Engineer: The target is the head decoration protein from Cupriavidus, though the sequence may cover only one domain of it. The binder is a nanobody, numbered here sequentially along its chain, as is the target.
Target sequence: MQILQEGNHTAEFLLSEGPGQISREQGVLAPTAAALPSGQVLAKNADGKFEPFEEADVATQPAEAVLYGAVPASAVDQPISYIARLAEVAQARLTGYTIAAKAGLASKNIIVR
Starting nanobody: QVQLQESGGGLVQAGGSLRLSCAVSGSISSILVVDWYRQAPGKQRELVASLDGDGNPEYADSVKGRFTITRDNAKNTVYLQMNSLKPEDTAVYYCHAVVLLPDNLIGGSNYWGQGTQVTVSS

Backbone model:
Amino acid sequence: MQILQEGNHTAEFLLSEGPGQISREQGVLAPTAAALPSGQVLAKNADGKFEPFEEADVATQPAEAVLYGAVPASAVDQPISYIARLAEVAQARLTGYTIAAKAGLASKNIIVR
Amino acid sequence: QVQLQESGGGLVQAGGSLRLSCAVSGSISSILVVDWYRQAPGKQRELVASLDGDGNPEYADSVKGRFTITRDNAKNTVYLQMNSLKPEDTAVYYCHAVVLLPDNLIGGSNYWGQGTQVTVSS
Repeated sequence: MQILQEGNHTAEFLLSEGPGQISREQGVLAPTAAALPSGQVLAKNADGKFEPFEEADVATQPAEAVLYGAVPASAVDQPISYIARLAEVAQARLTGYTIAAKAGLASKNIIVR
Repeated sequence: QVQLQESGGGLVQAGGSLRLSCAVSGSISSILVVDWYRQAPGKQRELVASLDGDGNPEYADSVKGRFTITRDNAKNTVYLQMNSLKPEDTAVYYCHAVVLLPDNLIGGSNYWGQGTQVTVSS
């Protein structure tokens, strides 16, 4: 039996956003060992670069963004597009989401449904 | 100035109960999210319970059915009722809140309490 699994499409997590591109920003993702899908929950490190959100780091690196376009694994910094504010997102379509991410996203007016 | 002040921690026998309180003081417009976290010695801080602005609670799997988060809007106080306590619940418990300040319409502000110790003896 073969199970066909379709990967995340760009912005499937995004239920609504502000007009124009008010909700989206460009940023820098620190090196990652794995590709990250559209909908990856992100936090900023001390250098101002994005990383996947980690609950263990929530006190210093709360969740604050959601990756818009998927990116490959990279041994160097890479540019990303992300949802920065004023959006509704589907919890079921997020990657790396835990309950600990909700407060940080809410502080950016990114509402998890 | 917004401050979070925890109380209600202490020493309790396994199987017992405690209720933690987190009083939010200062001028705020609304509370977007309130959380309880805990940190045991040598371990990372972990989320225990969360209550959003619509009143929807969420819990870590390790405490579901034993802990209940509630809020009294009249007192700006959040509670964590902890029942059927186990030695592994021993930790410092921290209150965390994201609030809207009256002079900031765009984003929430994060505040942490100082923590309160809970010790569950076997």
Where on the target does it sit?

Analyst: On a surface built from helix residues Val58, Ala59, Ile99, Ala100, Lys102, Ala103, Gly104, Ala106, Ser107 and Lys108, strand residue Ile111, and loop residues Glu55, Ala56, Pro62, Arg85 and Asn109. It is mostly small and greasy, with positive charge at the lysines. All structures and binding effects discussed here are calculated, not measured in a laboratory.

Engineer: The starting design is the first baseline. Trial 1 makes the change Ser50Ile, in CDR2. What happens?

Analyst: Predicted affinity stays about the same, so the baseline stands. Ser50 only grazes target Ile99. Ile50 instead packs against target Lys102 and Ala103, but binder Tyr37 loses its packing on target Ala100. The gain and the loss may roughly cancel.

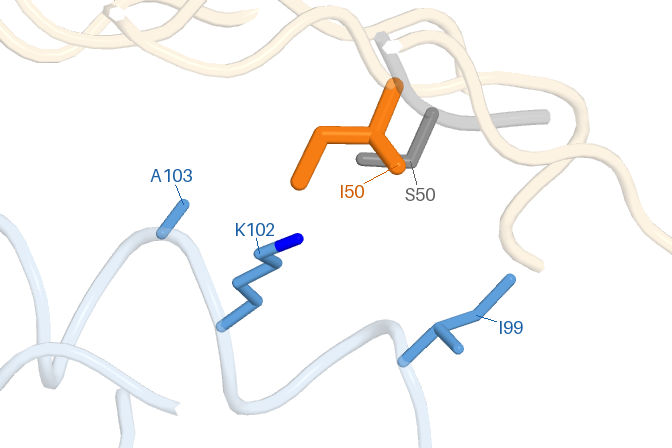
Ser50Ile, with the old side chain in gray, the new one in orange and target residues Ile99, Lys102 and Ala103 in blue. Only one of the repeated predictions is pictured each time, with dashes for its possible hydrogen bonds; only those that persist from model to model count as bonds in the text.

Engineer: Trial 2 pairs Glu58Ile in CDR2 with Gly108Asp in CDR3.

Analyst: The pair is predicted to impair binding severely; the baseline is kept. Glu58 packs on target Ile99 and forms a salt bridge with target Lys102, while Gly108 shares a backbone-to-backbone hydrogen bond with target Ser107. Neither new residue is placed reliably by the model. Isoleucine cannot carry glutamate's charge, but the damage cannot be divided between the two changes.

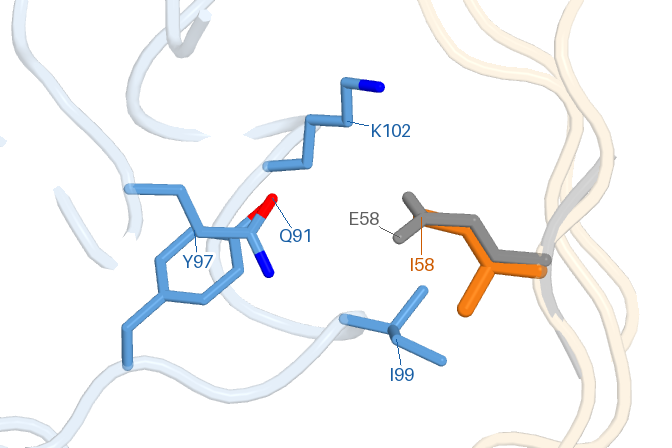
Glu58Ile laid onto the earlier design's pose, with target residues Gln91, Tyr97, Ile99 and Lys102.

Engineer: In trial 3, Val33Tyr alters CDR1.

Analyst: Computed binding goes down, so the change is dropped. Val33 packs on target Ala103; Tyr33 keeps that contact and adds target Lys102. More contact does not help here, perhaps because a large ring suits the small alanine less well than compact valine.

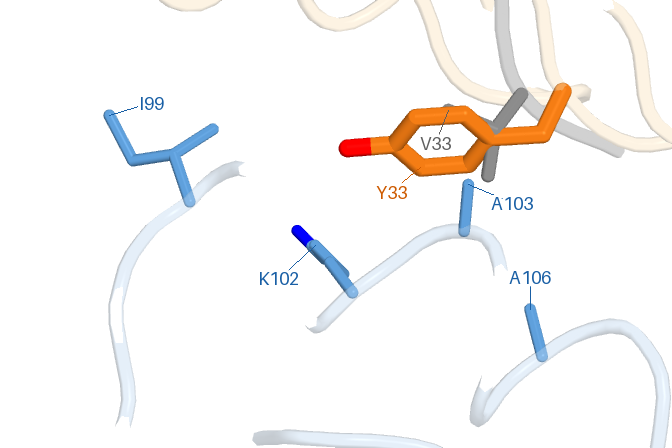
Val33Tyr beside target residues Ile99, Lys102, Ala103 and Ala106.

Engineer: Trial 4 combines Tyr59Asn in CDR2 with Gly108Val in CDR3.

Analyst: Predicted affinity falls sharply, and the baseline remains. Tyr59 has only a marginal contact with target Ile99, whereas Gly108 holds the backbone hydrogen bond to target Ser107. The model is unsure where both replacements sit. Valine adds bulk where glycine has no side chain, which may matter, but this trial cannot separate the two effects.

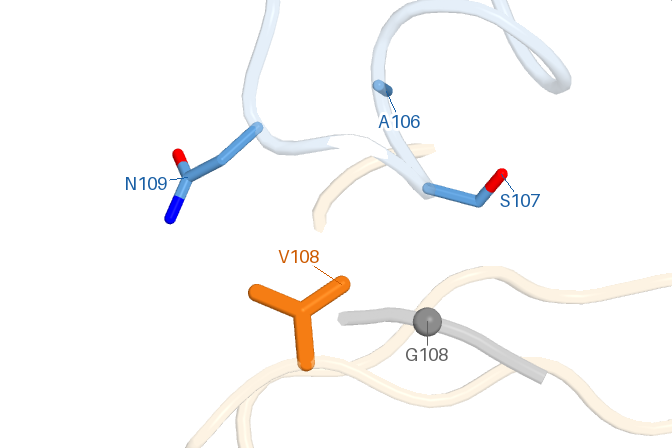
Gly108Val near target residues Ala106, Ser107 and Asn109.

Engineer: Trial 5 is Asp52His, again in CDR2.

Analyst: It is predicted to impair binding by a wide margin and is not carried forward. Asp52 packs on target Lys102 and makes a salt bridge with it; His52 has no dependable position in the model. Histidine lacks aspartate's negative charge, a likely handicap beside a lysine.

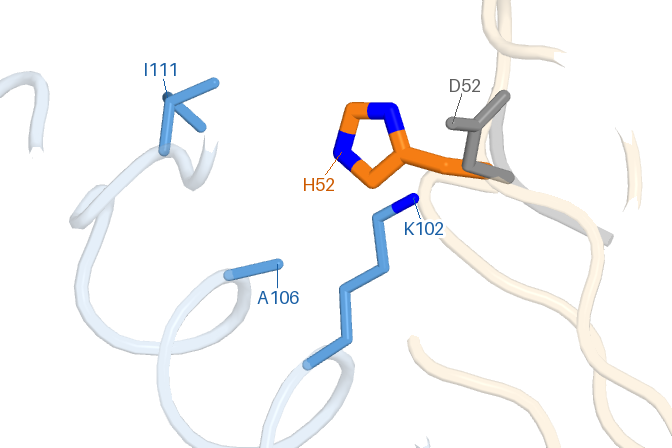
Asp52His with target residues Lys102, Ala106 and Ile111.

Engineer: Trial 6 tests Gly108Pro in CDR3, by itself.

Analyst: Computed binding goes down, plainly though not drastically, and the baseline holds. Gly108 pairs backbone to backbone with target Ser107, while Pro108 is not modelled confidently. Proline has no backbone N–H to offer and is bulkier than glycine, so it probably suits this spot poorly.

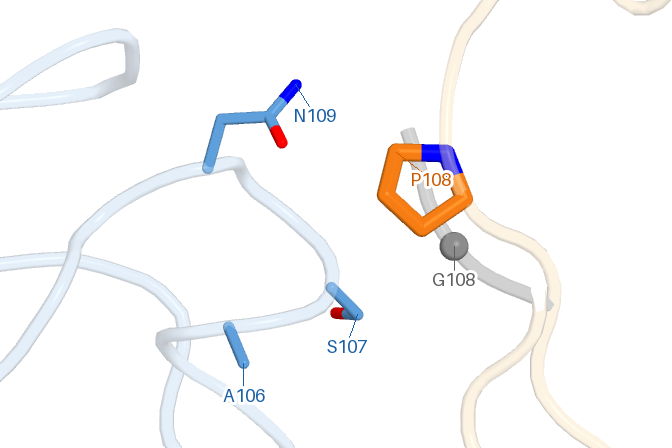
Gly108Pro with target residues Ala106, Ser107 and Asn109.

Engineer: Trial 7 puts a larger side chain in CDR3: Val98Phe.

Analyst: Predicted affinity falls by a large amount; the change is rejected. Val98 packs on target Ala103 and Ser107, and the model cannot settle Phe98. Phenylalanine is also greasy, so its extra size is the likelier problem.

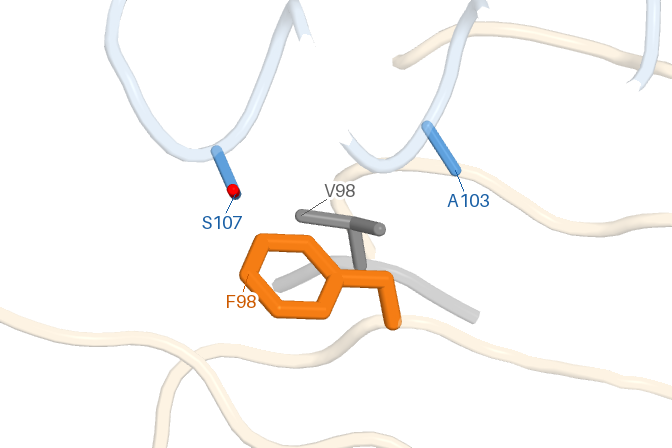
Val98Phe with target residues Ala103 and Ser107.

Engineer: Trial 8 turns to CDR1, with Asp35Trp.

Analyst: This is predicted to impair binding strongly, leaving the baseline in place. Asp35 makes only slight contact with target Ala103, and the position of Trp35 is uncertain. The contacts do not explain so large a loss.

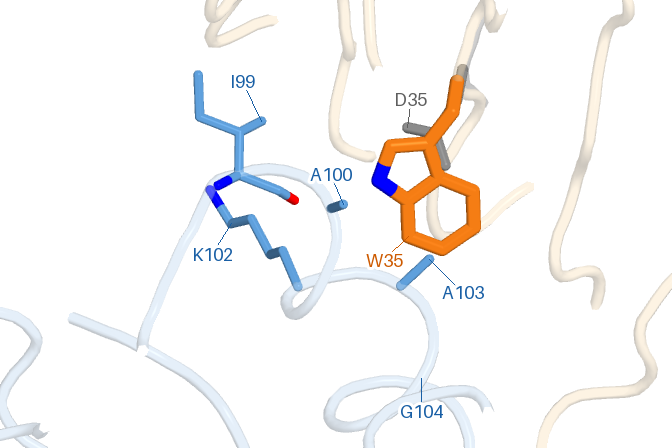
Asp35Trp laid onto the earlier design's pose, with target residues Ile99, Ala100, Lys102, Ala103 and Gly104.

Engineer: Trial 9 joins Asp35Val in CDR1 to Glu58Met in CDR2.

Analyst: Computed binding goes down heavily, and neither change is kept. Asp35 touches target Ala103 lightly; Glu58 packs on target Ile99 and bridges to Lys102. Both new side chains lack a reliable placement. Methionine gives up the charge that suits the lysine, but the two changes cannot be judged separately.

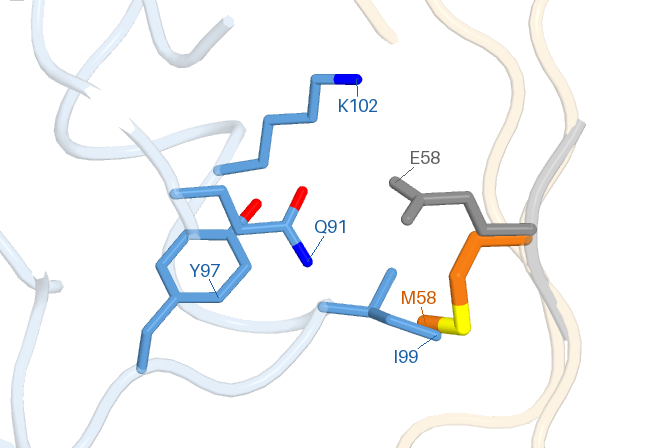
Glu58Met laid onto the earlier design's pose, with target residues Gln91, Tyr97, Ile99 and Lys102.

Engineer: Trial 10 pairs Tyr59Leu in CDR2 with Gly108Asn in CDR3.

Analyst: Predicted affinity falls, so the baseline is unchanged. As before, Tyr59 contributes little more than a brush with target Ile99, and Gly108 supplies the backbone bond to target Ser107. The modelled positions of Leu59 and Asn108 are both doubtful, and the loss cannot be assigned to either.

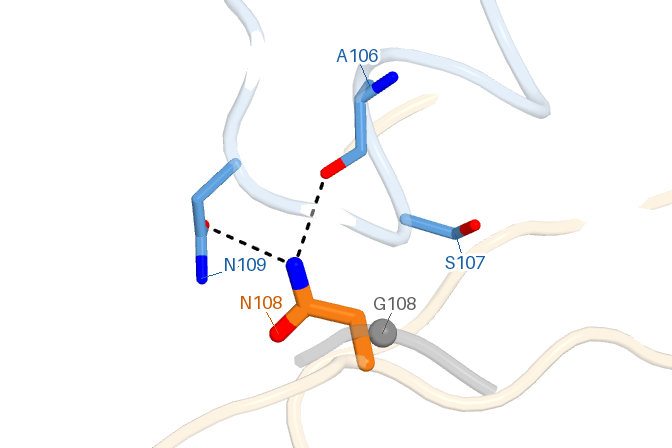
Gly108Asn with target residues Ala106, Ser107 and Asn109.

Engineer: Trial 11 makes two CDR2 changes, Ser50Tyr/Asp52Glu.

Analyst: The pair is predicted to improve binding greatly and becomes the new baseline. Ser50 barely reaches target Ile99, but Tyr50 packs on Ile99, Lys102 and Ala103. Glu52 keeps only a faint contact with Lys102, giving up Asp52's packing and salt bridge. Elsewhere, binder Asn110 gains a hydrogen bond to target Ser107, and Trp112 now packs on target Val58. Tyrosine's broad aromatic face may help, but the benefit belongs to the pair as tested.

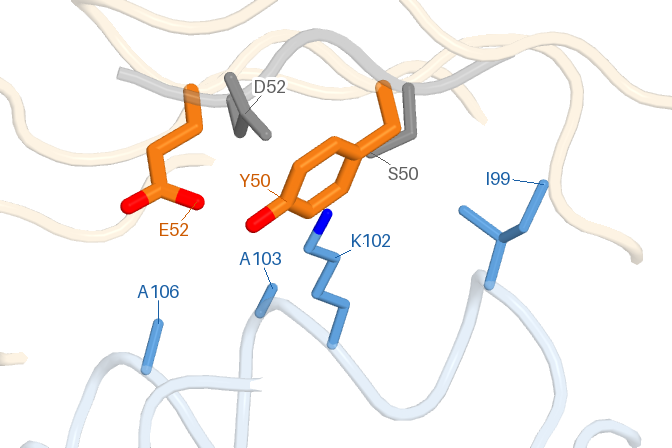
Ser50Tyr/Asp52Glu with target residues Ile99, Lys102, Ala103 and Ala106.

Engineer: On that new baseline, trial 12 returns to CDR1 with Val33Phe.

Analyst: Computed binding goes down markedly, and Val33 stays. It packs on target Ala103; Phe33 has no firm modelled position. As with tyrosine here, the ring may simply be too large.

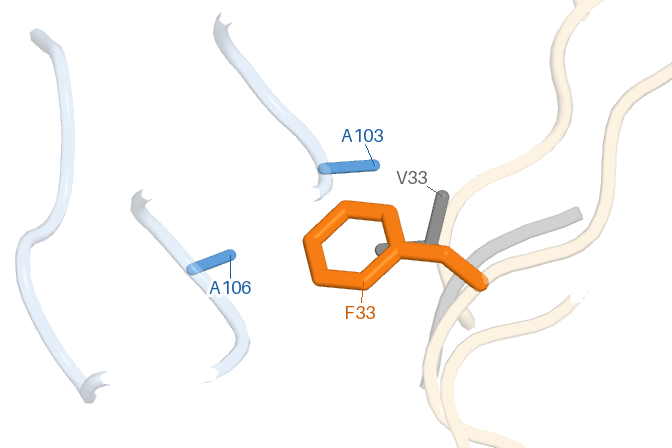
Val33Phe with target residues Ala103 and Ala106.

Engineer: Trial 13 adds just a small side chain in CDR3: Gly108Ser.

Analyst: Even so, predicted affinity falls steeply and the baseline stays. The backbone-to-backbone hydrogen bond with target Ser107 gives way to one from the Ser108 side chain to Ser107's backbone. That swap appears to be a poor substitute, and even a small side chain may be unwelcome.

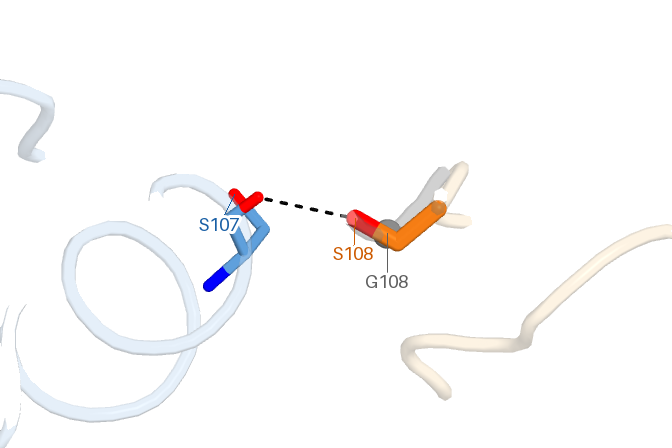
Gly108Ser with target residue Ser107.

Engineer: Next door in CDR3, trial 14 is Gly107Glu.

Analyst: It is predicted to improve binding, and it is carried forward. Gly107 has only light contact with target Ser107 and Asn109, while Glu107 forms a salt bridge with target Lys108. Binder Asn110 loses its hydrogen bond to Ser107, yet the net result is favorable, plausibly because of the new pairing of opposite charges.

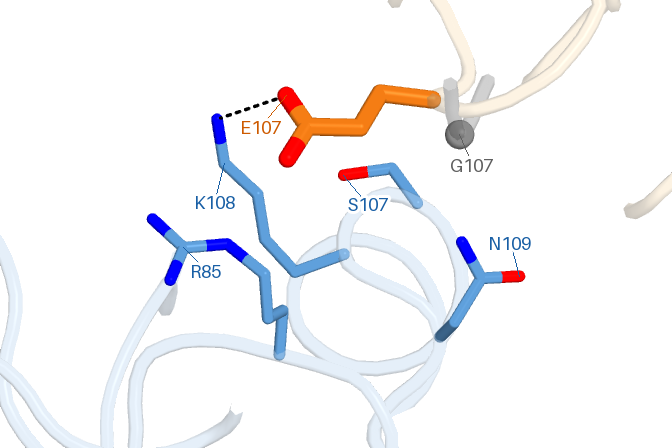
Gly107Glu with target residues Arg85, Ser107, Lys108 and Asn109.

Engineer: Trial 15 changes that neighbor, Asn110His, also in CDR3.

Analyst: Predicted affinity rises, and this becomes the baseline. Asn110 is by now just skimming target Ser107. His110 packs on target Pro62 and Ser107 and hydrogen-bonds to Ser107. Its ring can offer both a flat surface and polar groups, which probably suits this mixed patch.

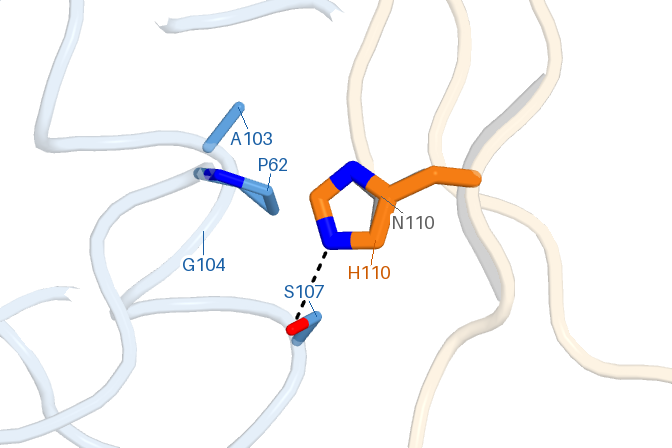
Asn110His with target residues Pro62, Ala103, Gly104 and Ser107.

Engineer: Trial 16 combines Asp35Gly in CDR1 with Glu107Gln in CDR3.

Analyst: The combination is predicted to impair binding badly, so both changes are dropped. Asp35's slight contact with target Ala103 gives way to no steady contact from Gly35. Gln107 replaces the salt bridge to target Lys108 with a hydrogen bond. Losing the charge may hurt, but the pair does not show how much each change costs.

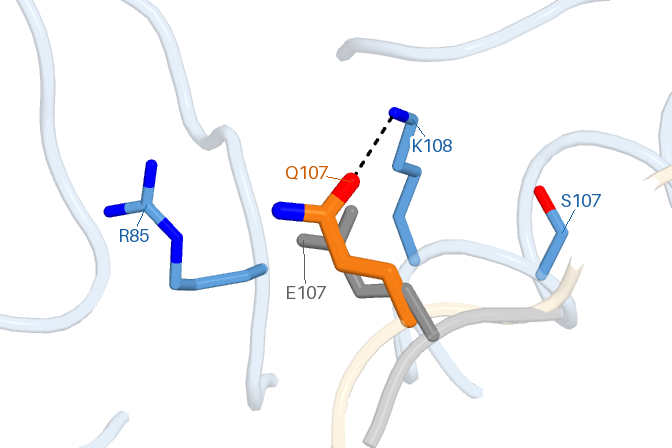
Glu107Gln with target residues Arg85, Ser107 and Lys108.

Engineer: Trial 17 takes Gly108Val alone, on the current baseline.

Analyst: Computed binding goes down by a large margin, and Gly108 is retained. Val108 packs on target Ser107 but loses the backbone bond to it. Also gone are Ile106's backbone hydrogen bond to target Asn109 and Glu107's salt bridge with Lys108. The added bulk probably disturbs this stretch of the loop.

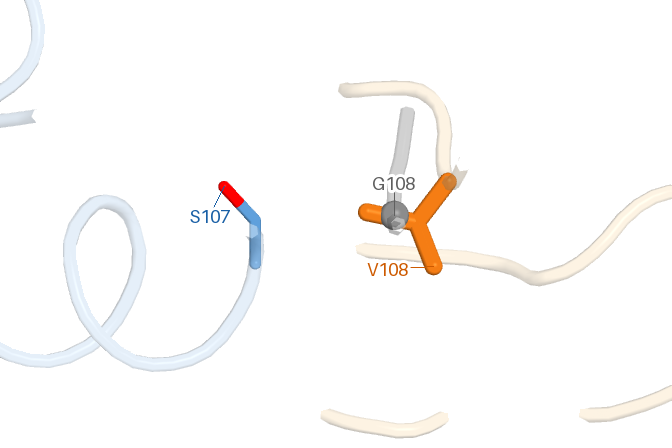
Gly108Val with target residue Ser107.

Engineer: Trial 18 is Ile106Asn, in the same loop.

Analyst: Predicted affinity is essentially unchanged, and the baseline keeps Ile106. Residue 106 bonds to target Asn109 through its backbone, and that bond survives the change. Glu107 also gains packing on target Lys108, without a clear benefit. The side chain at 106 seems to matter little.

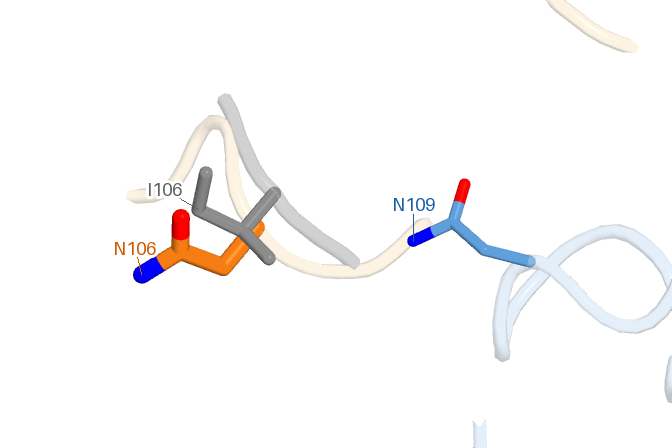
Ile106Asn with target residue Asn109.

Engineer: Trial 19 tries Gly108Leu.

Analyst: It is predicted to impair binding, and the baseline is kept. Leu108 packs on target Ser107 in place of the backbone bond, while binder Leu32 newly packs on target Ala106. The extra greasy contact does not appear to make up for what glycine provides.

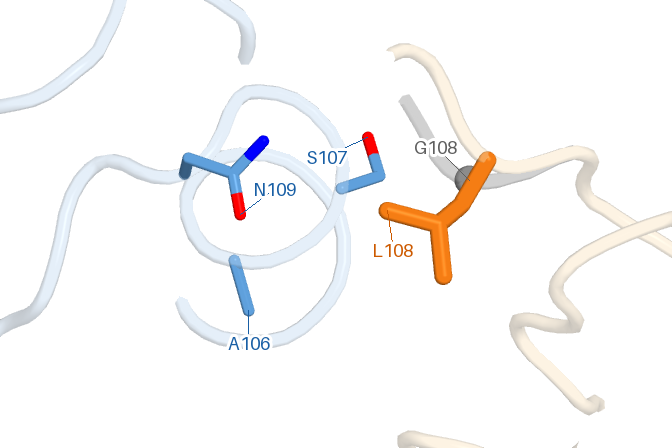
Gly108Leu with target residues Ala106, Ser107 and Asn109.

Engineer: Which design comes out on top overall?

Analyst: The baseline from trial 15, which carries Ser50Tyr, Asp52Glu, Gly107Glu and Asn110His. Its predicted affinity is far above the starting design's, and its interface is modelled with confidence.
Final nanobody: QVQLQESGGGLVQAGGSLRLSCAVSGSISSILVVDWYRQAPGKQRELVAYLEGDGNPEYADSVKGRFTITRDNAKNTVYLQMNSLKPEDTAVYYCHAVVLLPDNLIEGSHYWGQGTQVTVSS

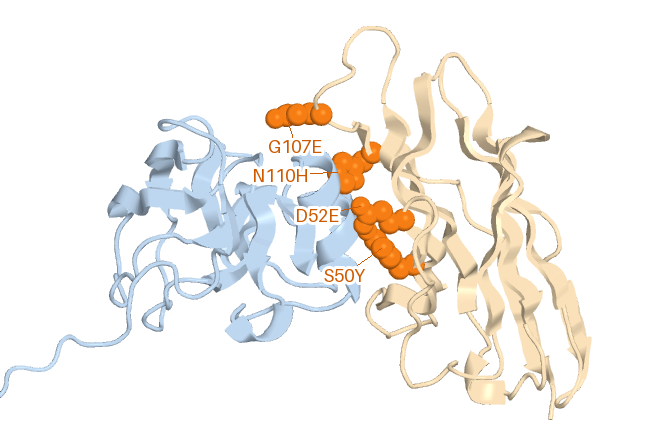
The whole final complex, with the target in pale blue, the binder in pale orange and the side chains that differ from the start as orange spheres.

Engineer: So what does this target want from a binder?

Analyst: The predictions favor compact, greasy side chains against the small helix residues: valine at 33 and 98, where the larger aromatics tried all lose. At 50, tyrosine reaches Ile99, Lys102 and Ala103, though its gain was seen only together with Asp52Glu; isoleucine there was neutral.

The lysines favor acids. Glu58 pairs with Lys102 and Glu107 with Lys108. Neutral replacements at both positions accompanied large losses, but always alongside another change. At 52, histidine alone does badly, while glutamate is accepted within the winning pair.

Position 108 favors glycine, whose backbone bonds to Ser107: proline, serine, valine and leucine each lose when tested alone. Histidine at 110 serves Pro62 and Ser107. Asp35 is best left alone, although its contacts do not show why. The framework also contributes, with Tyr37, Gln44, Leu47 and Trp112 covering Val58, Ala59, Ala56, Ile99 and Ala100, and Leu47's backbone bonding to Glu55; none of these was varied. What the predictions warn against is bulk at 33, 98 and 108, and giving up negative charge near the lysines.